# Side-chain replacements in a minibinder for a Nitrosopumilus output domain-containing protein

The target is a Nitrosopumilus output domain-containing protein from Thermococcus.

Target sequence: MSDPRVGSAMVTATAKEILRRLGRPFEATITAYLNSKYDKGIEIIEEDPRKFYSALKELFGEFAAKIFIYNLVAELHLPVKSTEIEDLLQILEEYIGG

Starting binder sequence: GLDEEEKEELKEEIKEKYEKFNAKEAERQRKRVLDVLKKELGLDEEEAVKLAEEFRRKLPDFVIEMGLKLVERGLWEEFVKDFQ

The two are predicted to dock like this:
Amino acid sequence: MSDPRVGSAMVTATAKEILRRLGRPFEATITAYLNSKYDKGIEIIEEDPRKFYSALKELFGEFAAKIFIYNLVAELHLPVKSTEIEDLLQILEEYIGG
Amino acid sequence: GLDEEEKEELKEEIKEKYEKFNAKEAERQRKRVLDVLKKELGLDEEEAVKLAEEFRRKLPDFVIEMGLKLVERGLWEEFVKDFQ
Repeated sequence: MSDPRVGSAMVTATAKEILRRLGRPFEATITAYLNSKYDKGIEIIEEDPRKFYSALKELFGEFAAKIFIYNLVAELHLPVKSTEIEDLLQILEEYIGG
Repeated sequence: GLDEEEKEELKEEIKEKYEKFNAKEAERQRKRVLDVLKKELGLDEEEAVKLAEEFRRKLPDFVIEMGLKLVERGLWEEFVKDFQ
């Protein structure tokens, strides 16, 4: 987990795993929306977690989007002491860029 | 941990909070999901409506599951402050 490239890929893989546990339409719908808007799939999170969060807000609504991001950070075993979305997104940004 | 009765009570609380807050966004979300399914995945109207309804029906289950994790970590009350 000390290699940023491994960490970035782990974020994408974990987000996909969460979506797949929800059921069939979620990953496909999110991926299609992201491709349409940004010409990239869920891996956009490796470049800009905020674009991924914006897609979640659009399709899931703000409540579910925030809880998704919280769950993502938690499943990556990152230290979570706040449920503020800005704090959670910064944790992801640091994990990806660090 | 929580016993099954406590979990069921918390699940209902989480669901009610989510539904109350999400009510203002629900129609916009439905239309957006439907639009993506039709335009980006190429589904016809009947297929798109069916999957959009599945998307809408299953999303609360995710919120409930993850909300229980917030409760277990002692973060649920902090989380819901933003959603009155």

All structures and binding effects here are computed estimates that only experiments could confirm.

## Step 1: V33T

V33T is predicted to diminish binding. Val33, in the binder's first helix, lies just within reach of target Thr29 and Leu59, whereas threonine only grazes Leu59. Nearby binder Val36 also loses target Ala32. Threonine resembles valine in shape, so the likely cost is a hydroxyl with no partner beside a nonpolar surface. The starting design remains the incumbent, the best design so far.

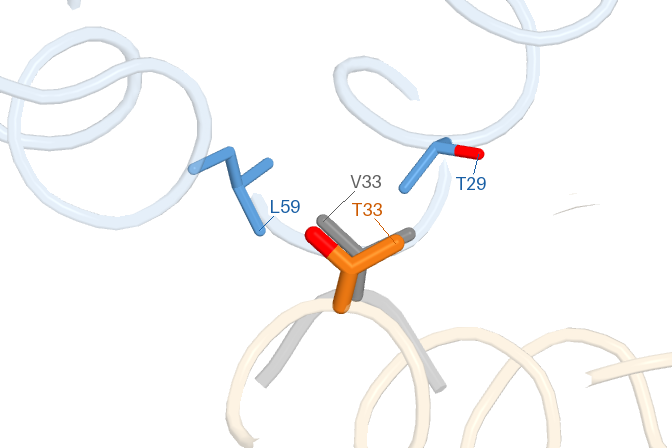
V33T beside target Thr29 and Leu59, with the old side chain in gray, the new one in orange and target residues in blue. These views use one predicted model apiece and draw its polar contacts as dashes; the discussion ignores those that don't recur across predictions.

## Step 2: K58R

With K58R, predicted binding is essentially unchanged. Lysine and arginine at this second-helix position both rest against target Phe26, and arginine adds a hydrogen bond to the backbone of target Leu22. An exposed hydrogen bond competes with water, which may explain why it adds so little. The incumbent stays.

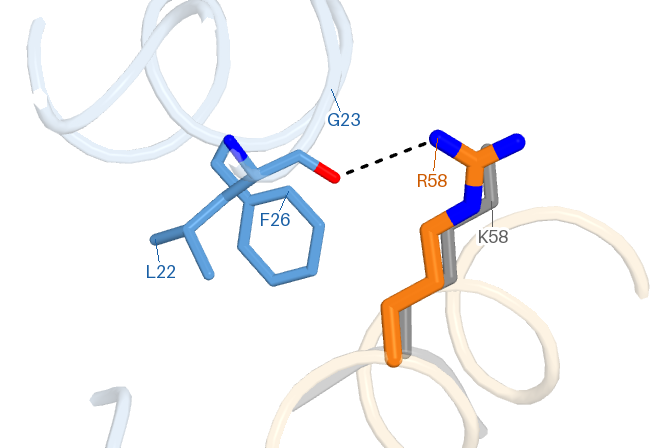
K58R with target Leu22, Gly23 and Phe26.

## Step 3: L59F

The L59F variant is a much poorer predicted binder and is discarded. Binder Leu59, in the second helix, sits against target Phe26 and Phe60. Phenylalanine keeps both and reaches target Leu22 and Ala64, but binder Val63 loses Ala64 and binder Val36 loses target Ala32. In this background, the rigid ring may gain its contacts by displacing its neighbors.

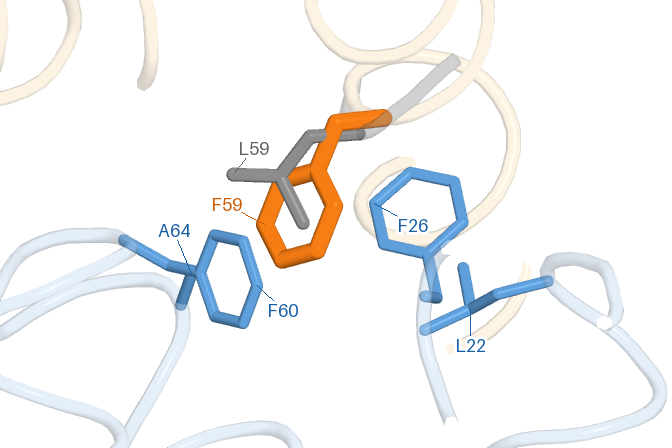
L59F among target Leu22, Phe26, Phe60 and Ala64.

## Step 4: F21Y/L70G

Together, F21Y/L70G are predicted to diminish binding sharply, so neither is kept. In the first helix, Tyr21 preserves the packing of Phe21 against target Glu62 and Phe63 and adds a hydrogen bond to Glu62. In the second, Leu70 covers target Ile67 and Tyr70, while glycine hardly reaches Tyr70. Glycine removes hydrophobic packing and tends to destabilize helices, making it the likelier culprit, though the pair does not separate the effects.

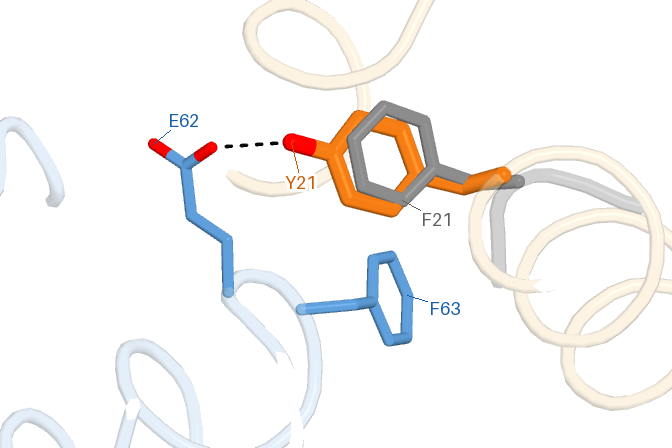
F21Y next to target Glu62 and Phe63.

## Step 5: E78Q

E78Q makes no appreciable difference to predicted binding. Glu78, in the binder's third helix, hydrogen-bonds to the backbone of target Thr83 but lies near the negative charge of target Glu84. Neutral glutamine keeps that bond, adds one to the Thr83 side chain and nestles against Thr83 and Ser82. The repulsion it removes may already be screened by water. The incumbent holds.

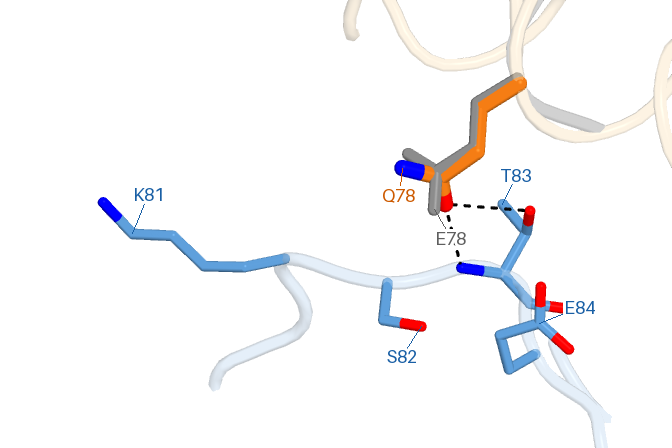
E78Q beside the target loop of Lys81, Ser82, Thr83 and Glu84.

## Step 6: F21L

The F21L variant is about as good a predicted binder as the incumbent and is not adopted. Leucine gives up the ring's contact with target Glu62 but still meets target Phe63. Binder Lys17 leaves Phe63 as binder Val80 joins it. A smaller hydrophobic side chain appears sufficient at position 21.

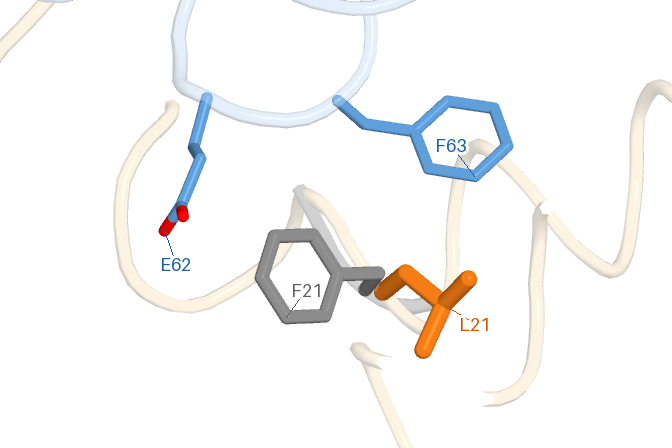
F21L with target Glu62 and Phe63.

## Step 7: Q29N/L51W

Predicted binding holds level with Q29N/L51W. In the first helix, Gln29 lies against target Phe60; the shorter asparagine instead touches target Glu58 and Leu59 and hydrogen-bonds to the backbone of Lys57 and Glu58. In the second helix, Leu51 only brushes target Pro25, whereas tryptophan covers Pro25 and Arg24. Binder Arg32 loses its salt bridge to Glu58 and binder Tyr18 leaves target Phe63, so gains and losses may cancel. Neither replacement is kept.

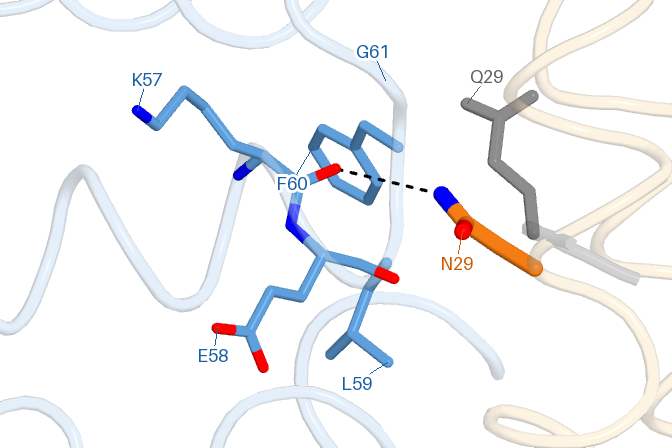
Q29N along target Lys57, Glu58, Leu59, Phe60 and Gly61.

## Step 8: R32S/E78S

R32S/E78S also leaves predicted binding much as it was. Ser32, in the first helix, still touches target Glu58, with a hydrogen bond in place of arginine's salt bridge. Ser78 bonds to the side chain of target Thr83 rather than its backbone and removes the like charge near target Glu84. Neither original charge seems essential, although opposing effects could be hidden. The incumbent is retained.

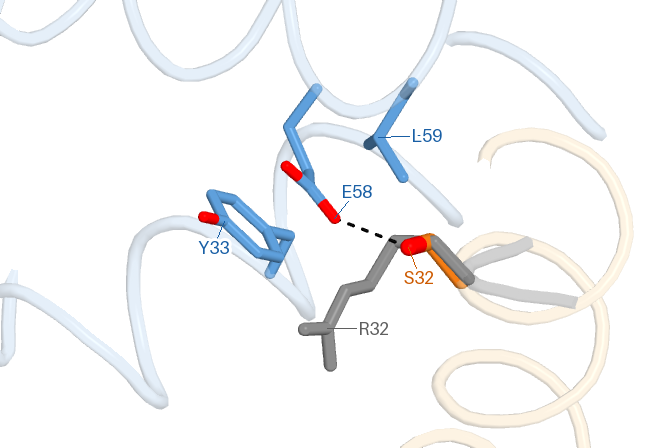
R32S near target Tyr33, Glu58 and Leu59.

## Step 9: L59F/R73Y

The L59F/R73Y variant roughly matches the incumbent in predicted binding and is not carried forward. Binder Phe59 now contacts target Leu22, Phe60 and Ala64, losing leucine's contact with Phe26. At the end of the second helix, Tyr73 trades arginine's hydrogen bond to target Tyr70 for packing against target Ala74.

Since L59F alone is strongly unfavorable, R73Y appears to compensate. Perhaps the binder settles differently, as its Phe55 leaves target Pro25 and Thr29 while its Phe79 reaches Tyr70, but the contacts do not establish a mechanism.

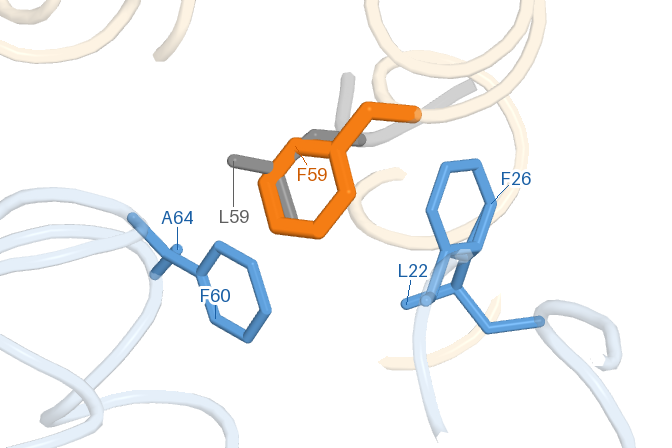
L59F with target Leu22, Phe26, Phe60 and Ala64.

## Step 10: F83Q

F83Q has little effect on predicted binding. Phe83, in the binder's terminal loop, lies across target Glu62, Phe63 and Lys66. Glutamine loses Glu62, stays against Phe63 and hydrogen-bonds to Lys66, so a polar contact may stand in for some of the ring's packing. The incumbent stands.

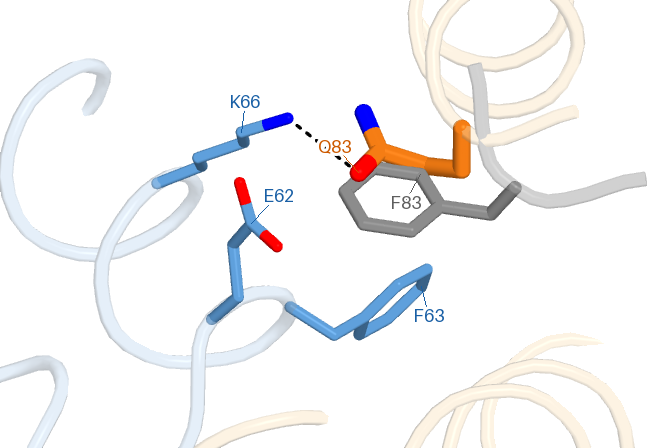
F83Q beside target Glu62, Phe63 and Lys66.

## Step 11: F83S

F83S is likewise a comparable predicted binder and is set aside. Of phenylalanine's partners, serine retains only target Phe63. Because serine does about as well as glutamine without bonding to target Lys66, the simpler inference is that this terminal side chain contributes little.

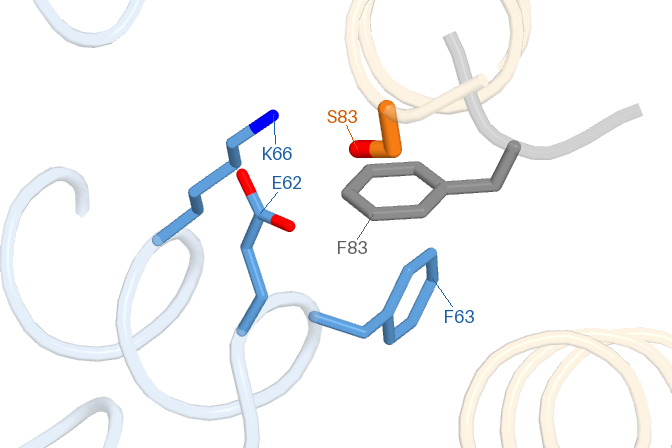
F83S with target Glu62, Phe63 and Lys66.

## Step 12: V63I/W76I

V63I/W76I gives a far poorer predicted binder, leaving the incumbent in place. In the second helix, Ile63 keeps valine's contacts with target Phe63 and Ala64 and extends to Ile67. In the third, Trp76 rests on target Phe63, but isoleucine touches target Tyr70 instead. Binder Leu70 also loses Ile67, and binder Glu54 and Phe55 leave target Pro25. Crowding at position 63, a cavity left by the tryptophan, or both could be responsible.

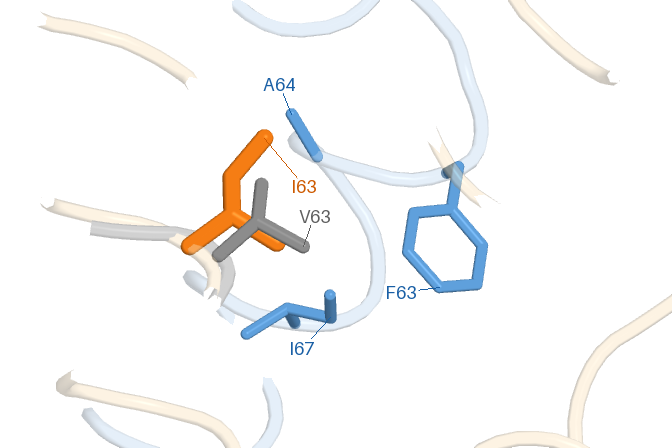
V63I against target Phe63, Ala64 and Ile67.

## Step 13: E54R

Reversing a charge with E54R scarcely alters predicted binding, and the incumbent continues. Glu54, in the binder's second helix, touches target Pro25, while arginine finds no lasting partner. That contact at the edge of the interface is probably dispensable.

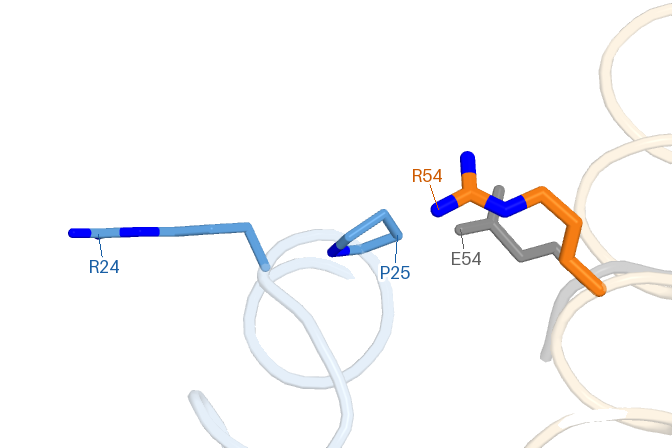
E54R near target Arg24 and Pro25.

## Step 14: L59Y

L59Y is predicted to diminish binding substantially and is dropped. Tyrosine keeps leucine's contact with target Phe26, loses Phe60, reaches Leu22 and Ala64, and hydrogen-bonds to the Ala64 backbone. As with L59F alone, binder Val63 loses Ala64, and here binder Lys58 also leaves Phe26. An aromatic ring seems to fit poorly at this site without an accompanying change, even when it brings a hydrogen bond.

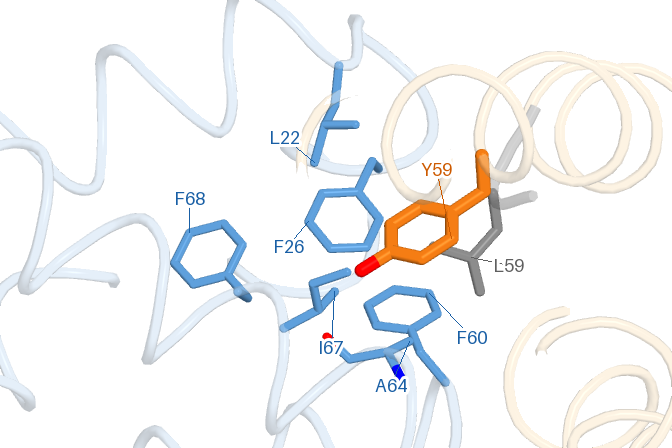
L59Y among target Leu22, Phe26, Phe60, Ala64, Ile67 and Phe68.

## Step 15: Q29L/R56F

Q29L/R56F is predicted to boost binding, and this variant becomes the incumbent. Leu29 keeps glutamine's contact with target Phe60 and adds Gly61. In the second helix, Arg56 has no consistent target partner, and phenylalanine only skims target Leu59. Farther away, binder Glu78 gains a hydrogen bond to target Ser82, and the backbone of binder Phe79 gains one to target Lys66.

Nonpolar side chains plausibly suit the surface around target Leu59 and Phe60, since burying them sacrifices no hydrogen bonds to water. Neither replacement is tested alone, so the credit belongs to the pair.

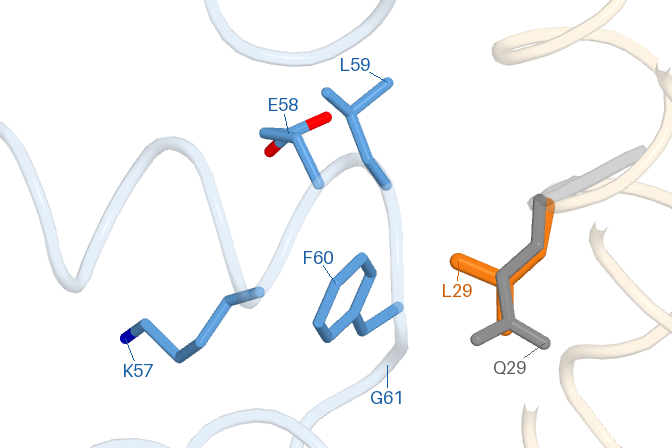
Q29L along target Lys57, Glu58, Leu59, Phe60 and Gly61.

## Step 16: F62Y

Added to Q29L/R56F, F62Y yields a better predicted binder and is kept. Phe62, in the binder's second helix, sits among target Ile18, Leu22, Ile67 and Phe68. Tyrosine preserves all these contacts and also reaches target Asn71, with which it forms a hydrogen bond. The gain probably comes from giving the new hydroxyl a partner while leaving the ring's packing intact. Elsewhere, binder Glu54 forms a salt bridge with target Arg24, and binder Met66 meets target Tyr70.

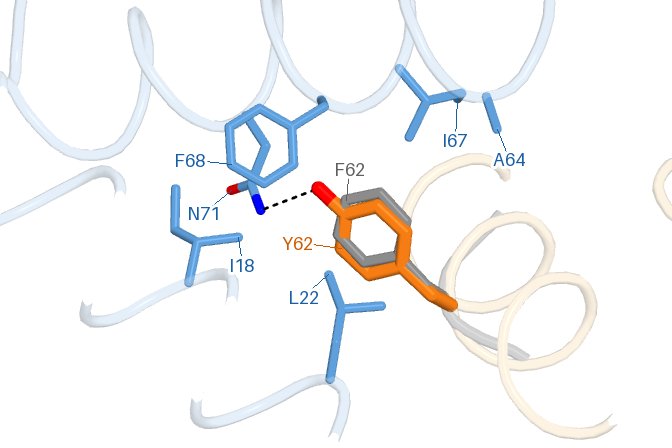
F62Y with target Ile18, Leu22, Ala64, Ile67, Phe68 and Asn71.

## The resulting design

The best design overall carries Q29L/R56F/F62Y. It is a far better predicted binder than the starting design, and its interface is modelled with confidence.

Final binder sequence: GLDEEEKEELKEEIKEKYEKFNAKEAERLRKRVLDVLKKELGLDEEEAVKLAEEFFRKLPDYVIEMGLKLVERGLWEEFVKDFQ

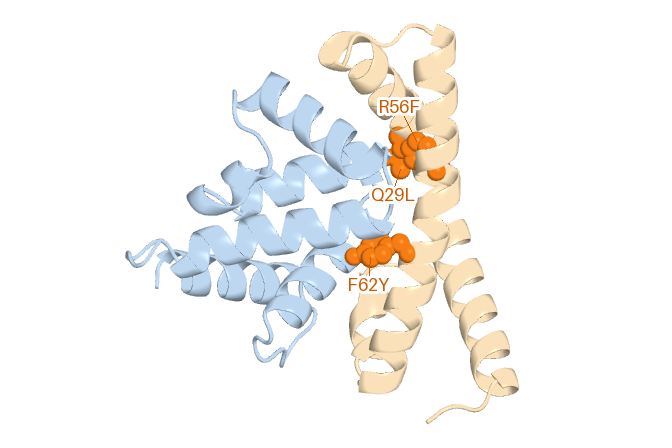
The whole final complex, with the target in pale blue, the binder in pale orange and the side chains that differ from the start as orange spheres.

## What this target wants from a binder

The predictions favor closely fitted hydrophobic side chains across the target's helical face. Binder Phe55, Leu59, Tyr62 and Val63 cover target Leu22, Phe26, Phe60, Phe63, Ala64, Ile67 and Phe68. Binder Met66, Leu70, Trp76 and Phe79 continue the packing around target Phe63, Ile67 and Tyr70, and binder Val36 and Leu41 meet target Ala32. Several of these roles rest on modelled contacts alone.

In the binder, the favored choices are leucine at 59, tyrosine at 62 to reach target Asn71, and valine at 33 with the Leu29/Phe56 pair near target Leu59 and Phe60. Binder position 21 accepts leucine, and 54, 58, 78 and 83 tolerate the polar or charged alternatives tried, with no clear predicted gain.

The predictions argue against threonine at binder position 33, an aromatic ring introduced on its own at 59, and the combinations F21Y/L70G and V63I/W76I. Above all, they favor adding polar contacts where the existing hydrophobic fit is preserved.